Scientist: The surface in question is an exposed strand edge, flanked by a sheet and helices, on a PqqD family protein from Bacillota. A 73-residue minibinder covers it.

Target: MKLKDTFVTQEMDGEQVMVEADGGFAGMVRSNATAAFIIDQLKTETTKEAILDAMCKKYDAPRAVMAEDVDMVLANLKKIGALDA

Starting binder: SRKRRISLSEALEELRRSDLRGSAALMLAFWEGGQMYYKVILSGVKEEVEVEPTEEEAERERRIAEDLLREVR

The predicted pose of the binder on its target:
């Protein structure tokens, strides 16, 4: 799975802003740093397990708790059409 | 139950507060039915909360999105 190339991000005041350059998604996503870390992993082809592995190296939360974070972010990205595959 | 509604400043504070706990949070701003619609989604509870920005706040958020789009086009 991977973030579509038409979605672009910019960091603003410790948060991440994301828009779709070609206008397919009529909106904007503002992510806190934790959600932005998950989104940054998706800028290359990856899997949920690889994202969780990266989070485990950065955060001290239980893996199951971080898996809920990953599921939430992926579900919402899919809802707005931001994911390839 | 009734939908909760918060200001944009409260929504941004929730993003910040969630990050201090190491929890992911998103705010979605999108067009729906000809209006700009905002939702905050908090990890762990998967709660969606409606956001009611002031006119000034909505314009600021719109400008942020437009500026980013201009830079990538």
């Amino acid at each position: 799975m991977k973030l579509k190339d038409t979605f672009v991000t910019q960091e603003m005041d410790g948060e991440q802003v994301m828009v779709e350059a070609d206008g397919g998604f009529a909106g904007m996503v503002r992510s806190n740093a934790t959600a932005a870390f998950i989104i940054d992993q998706l800028k290359t082809e990856t899997t949920k397990e690889a994202i969780l592995d990266a989070m485990c190296k950065k955060y001290d939360a239980p893996r199951a708790v971080m898996a809920e974070d990953v599921d939430m972010v992926l579900a919402n990205l899919k809802k707005i059409g931001a994911l390839d595959a | 139950s009734r939908k909760r509604r918060i200001s944009l400043s409260e929504a941004l504070e929730e993003l910040r507060r969630s990050d201090l706990r190491g929890s992911a949070a998103l705010m979605l701003a999108f067009w729906e039915g000809g209006q700009m619609y905002y939702k905050v989604i908090l990890s762990g509870v998967k709660e969606e909360v409606e956001v009611e920005p002031t006119e000034e706040e909505a314009e600021r958020e719109r400008r942020i999105a437009e500026d980013l789009l201009r830079e990538v086009r």

Colleague: The binder's second strand pairs with that edge, with its helices alongside. All structures and binding outcomes here are computational predictions, and none comes from an assay.

Scientist: Each round mutates the baseline, our best binder so far. What do the loop mutations p.Ala24Gly and p.Arg73Phe do?

Colleague: Predicted affinity falls. Gly24 keeps a backbone hydrogen bond to target Asp69 but loses alanine's packing against Thr34, Ala35 and Asp69. Phe73 gives up a faint contact with target Ala21. Lost packing may matter, though neither mutation is isolated.

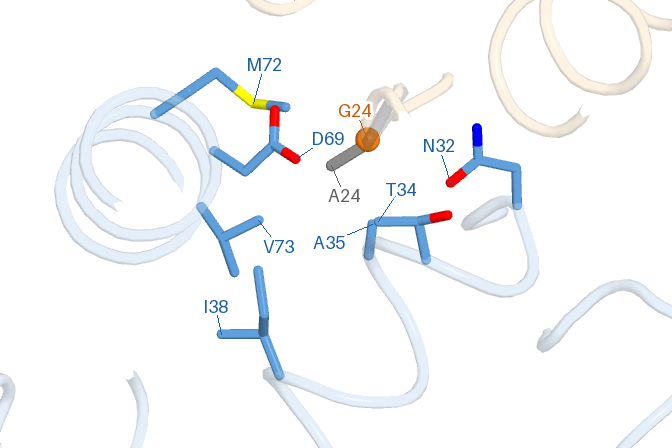
Binder p.Ala24Gly near target Thr34, Ala35 and Asp69, with the old side chain gray, the new orange and target residues blue. Each close-up shows one of several predicted models, with close polar atoms joined by dashes; the text follows the consensus of the predictions, so the two can differ.

Scientist: And p.Leu68Val, in the second helix?

Colleague: Computed binding is about level, so the baseline stays. Valine meets target Gln10, Val17 and Val19 as leucine does, suggesting that a smaller hydrophobic group can cover this patch.

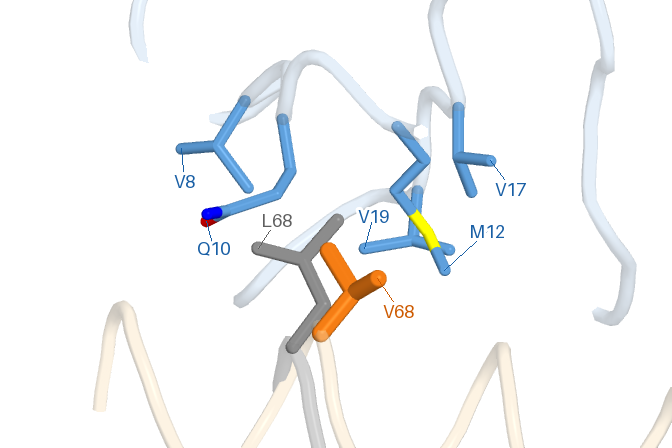
Binder p.Leu68Val beside target Gln10, Val17 and Val19.

Scientist: What about p.Leu68Arg, with p.Ala25Leu in the pairing strand?

Colleague: That design is predicted to bind more weakly. Leu25 retains the backbone bonds to target Asn32. Arg68 adds a hydrogen bond to target Gln10 and reaches Met12, but lays a charged side chain over Val17 and Val19, which may be costly.

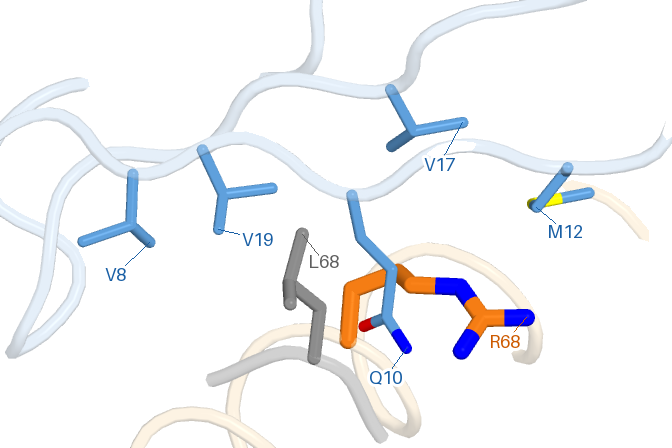
Binder p.Leu68Arg with target Gln10, Met12, Val17 and Val19.

Scientist: Suppose p.Leu12Asp, in the first helix, accompanies p.Ala24Gln.

Colleague: Computed binding goes down. Asp12 trades packing against target Arg30 for a salt bridge, but sits near the like-charged Glu15. Gln24 reaches target Val73 and loses the backbone bond to Asp69. Either repulsion or crowding could be responsible.

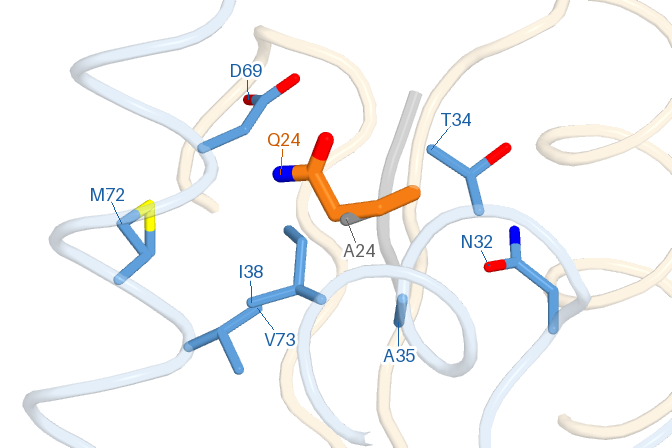
Binder p.Ala24Gln among target Thr34, Ala35, Asp69 and Val73.

Scientist: How do p.Ala24Ser and p.Ala25Pro fare?

Colleague: They are predicted to be damaging. Ser24 only grazes the target, while Pro25 takes over its packing site and loses the bonds to target Asn32. Proline lacks an amide hydrogen, which plausibly disrupts pairing here.

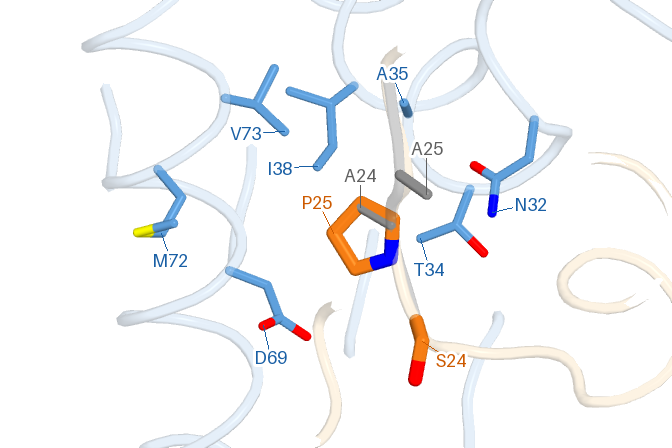
Binder p.Ala24Ser and p.Ala25Pro near target Asn32, Thr34 and Asp69.

Scientist: And two aromatics in that strand, p.Ala25Phe and p.Met27Phe?

Colleague: Predicted affinity decreases. Pairing with target Asn32 and Arg30 survives, and Phe25 adds packing against that asparagine. However, binder Leu15 and Asp19 lose hydrogen bonds to target Asn32 and Thr34, respectively, so the rings may displace the first helix.

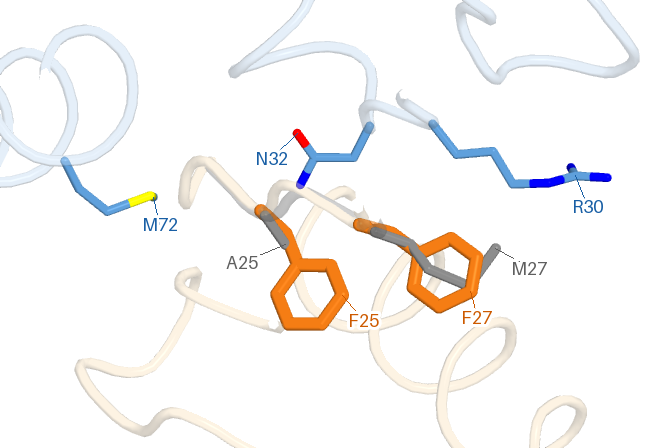
Binder p.Ala25Phe and p.Met27Phe beside target Arg30 and Asn32.

Scientist: Between them, what does p.Leu26Ala do alone?

Colleague: Computed binding goes down. Leucine spans target Ser31, Met72 and Asn76, whereas alanine reaches only Ser31. A hydrophobic side chain bridging the target's strand and helix appears important.

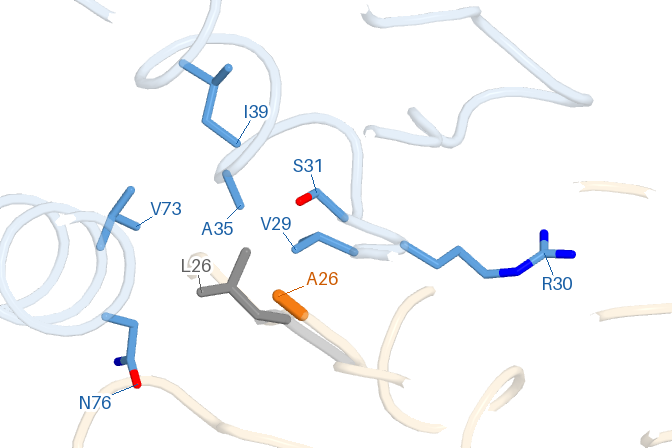
Binder p.Leu26Ala with target Ser31, Val73 and Asn76.

Scientist: What about one mutation in each helix, p.Leu15Lys and p.Leu69Phe?

Colleague: The variant is predicted to bind more weakly. Lys15 forms a salt bridge with target Glu15 but leaves Arg30 and Asn32. Phe69 shifts off target Val19 toward the stretch from Glu20 to Gly23. The new contacts apparently fail to repay the losses.

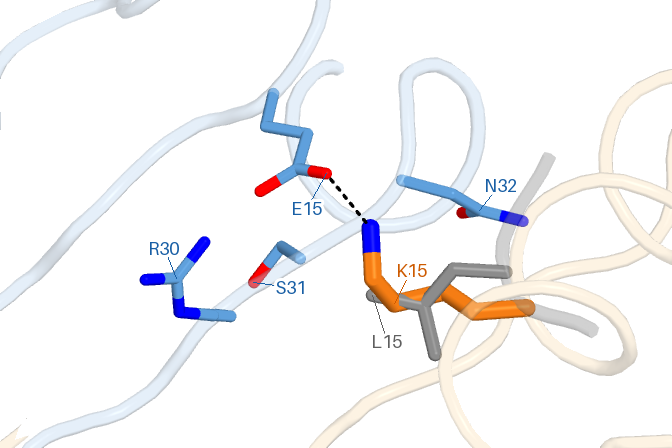
Binder p.Leu15Lys near target Glu15, Arg30 and Asn32.

Scientist: And p.Ala24Leu, with p.Ile64Val in the second helix?

Colleague: Predicted affinity falls. Val64 still meets target Met12 and Val17. Leu24 gains target Val73, but binder Asp19 loses its hydrogen bonds to target Thr34. Extra bulk in the loop may unsettle that polar anchor.

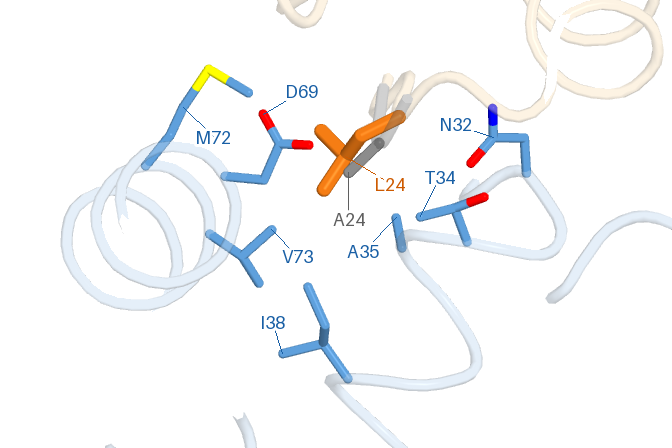
Binder p.Ala24Leu among target Thr34, Ala35, Asp69 and Val73.

Scientist: How about p.Ala29Leu in the pairing strand and p.Ala65Ser in the second helix?

Colleague: They are predicted to be tolerated, with little change, and are not kept. Both positions still rest against target Met28, and the backbone bond from binder residue 29 persists.

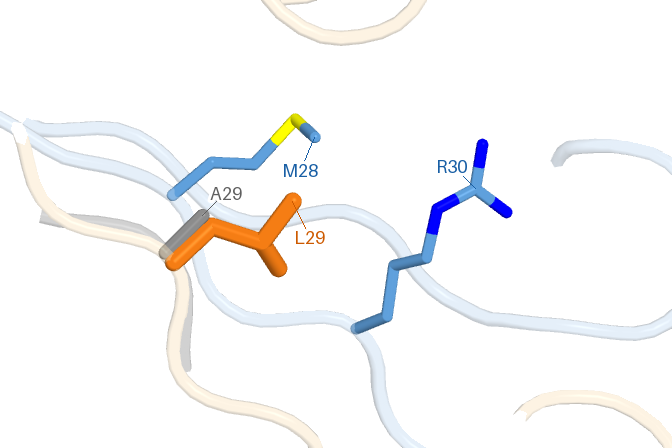
Binder p.Ala29Leu beside target Met28 and Arg30.

Scientist: What happens with p.Ala29Pro and p.Leu68Phe?

Colleague: Predicted affinity rises, and this becomes the baseline. Phe68 keeps leucine's contacts and extends to target Val8 and Thr9, as a broad ring can on a sheet. Pro29 loses the backbone bond to target Met28 but adds packing against Phe25 and Gly27. Binder Trp31 also loses its bond to target Ala26. Wider packing may outweigh the lost pairing, though neither mutation can take sole credit.

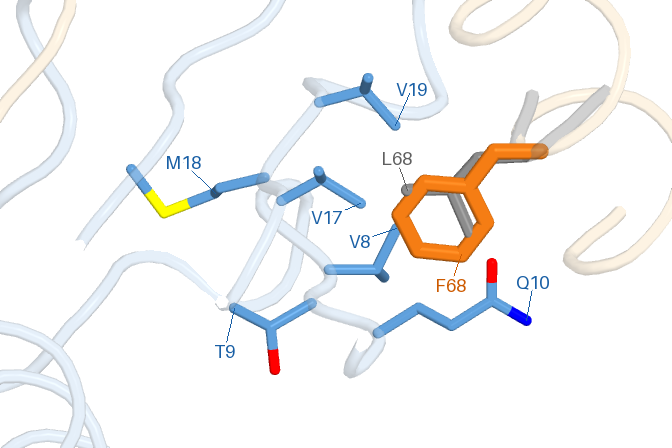
Binder p.Leu68Phe with target Val8, Thr9, Gln10, Val17 and Val19.

Scientist: From there, what of p.Leu28Ile, with p.Ile41Phe in the third strand?

Colleague: This design is predicted to bind more tightly, and both carry forward. Ile28 retains target Val29 and Asn76, while Phe41 covers target Asn76 as well as Met72. Binder Leu26 gains target Ala35 and Val73, suggesting a snugger hydrophobic cluster.

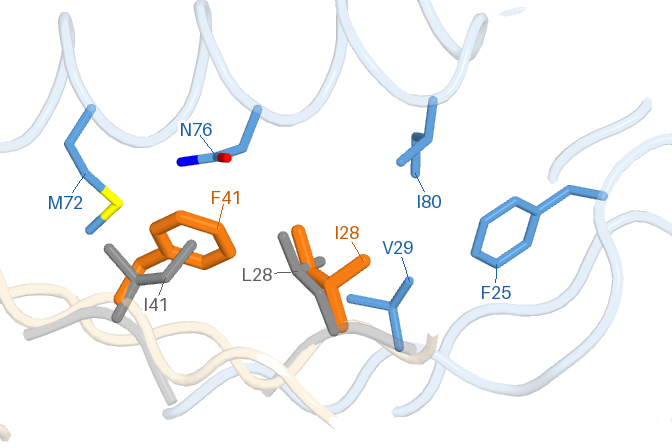
Binder p.Leu28Ile and p.Ile41Phe near target Val29, Met72 and Asn76.

Scientist: Does the charge reversal p.Glu71Lys in the second helix matter?

Colleague: Predicted affinity hardly moves, so glutamate stays. Either residue merely brushes target Gln10 in this comparison, which may explain the indifference to charge.

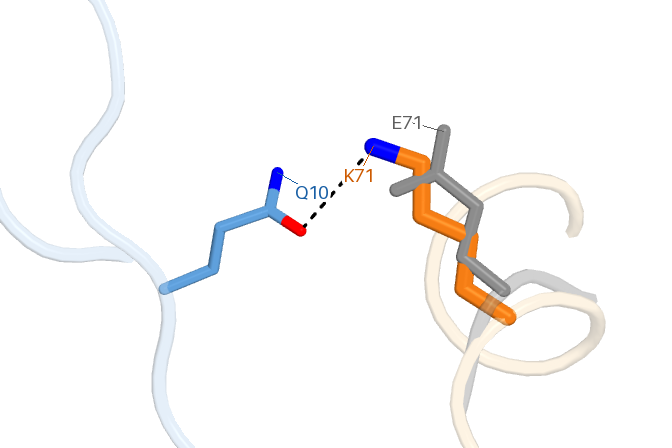
Binder p.Glu71Lys beside target Gln10.

Scientist: And p.Leu26Val with p.Met27Trp?

Colleague: Computed binding goes down sharply. Val26 holds target Met72 but loses Ser31, Ala35, Val73 and Asn76. Trp27 still pairs with target Arg30, while binder Leu15 loses that arginine and its bond to target Asn32. Shortening residue 26 is a likely cause, given the alanine round, but tryptophan may contribute.

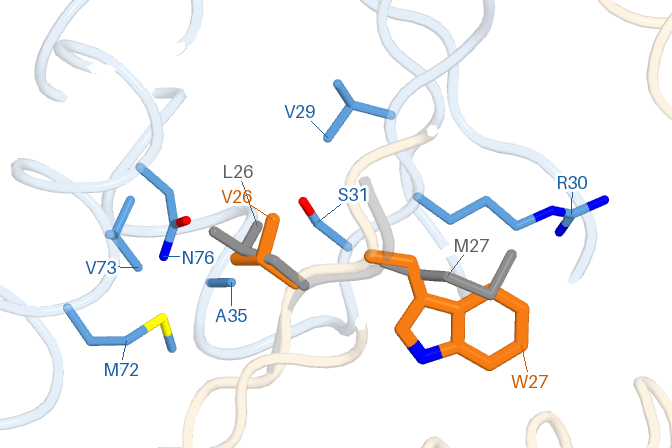
Binder p.Leu26Val and p.Met27Trp among target Arg30, Ser31, Met72 and Val73.

Scientist: What does p.Ser18Arg do in the first helix?

Colleague: It is predicted to be advantageous and joins the baseline. Like serine, arginine only skims target Asn32, so its own contacts don't explain the gain. Elsewhere, binder Ile28 gains target Ile80 and binder Glu61 regains target Met28, while binder Leu15 slips off target Arg30.

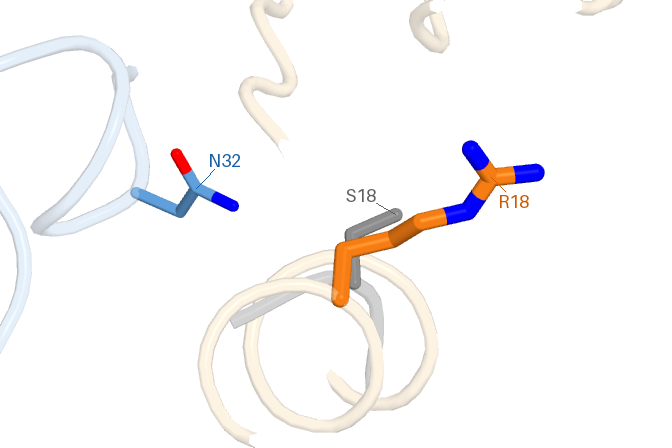
Binder p.Ser18Arg near target Asn32.

Scientist: How about p.Leu12Val and p.Phe68Met?

Colleague: Predicted affinity decreases. Val12 scarcely reaches target Arg30, which leucine lies against. Met68 touches the same residues as phenylalanine, although a flexible chain may cover them less effectively than a ring.

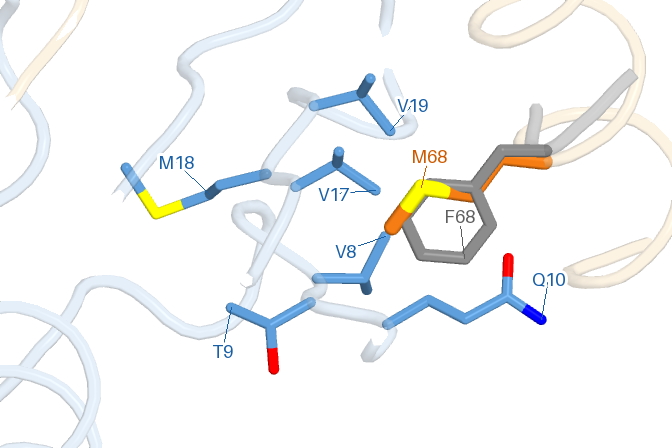
Binder p.Phe68Met with target Val8, Gln10, Val17 and Val19.

Scientist: And p.Leu42Gly, in the third strand?

Colleague: It is predicted to be damaging. Both residues make only marginal contact with target Met72, so the effect is probably indirect. Glycine may loosen the binder's sheet, and among other shifts, binder Asp19 loses its bond to target Asn32.

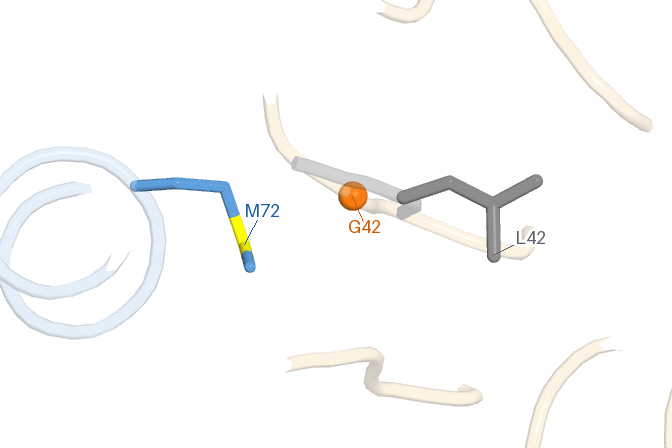
Binder p.Leu42Gly beside target Met72.

Scientist: Which design comes out best overall?

Colleague: The one carrying p.Ser18Arg, p.Leu28Ile, p.Ala29Pro, p.Ile41Phe and p.Leu68Phe. It is predicted to bind far more tightly than the start, with a confidently modelled interface.

Final binder: SRKRRISLSEALEELRRRDLRGSAALMIPFWEGGQMYYKVFLSGVKEEVEVEPTEEEAERERRIAEDFLREVR

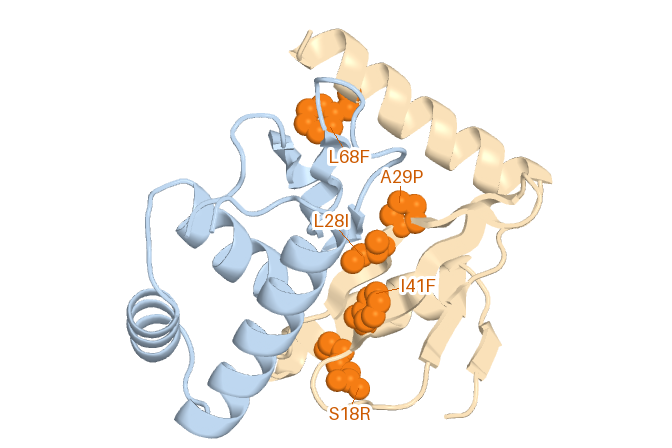
The final complex, with the target pale blue, the binder pale orange and side chains that differ from the start as orange spheres.

Scientist: So what does this target want from a binder?

Colleague: The predictions favor a strand whose residues 25 and 27 pair with target Asn32 and Arg30, with binder Asp19 hydrogen-bonding to target Thr34. On the binder, they favor a small alanine at 24, a full-length leucine at 26, and hydrophobic Ile28 with Phe41 against the target's helix. Phe68 over the target's sheet is favored in combination with Pro29, as is Arg18, for unclear reasons.

They argue against shortening binder Leu26 or placing glycine at 42. Less certainly, because those mutations come in pairs, they discourage replacing Leu12, Leu15 or Ala24, enlarging residues 25 and 27, and putting proline at 25 or a charge at 68.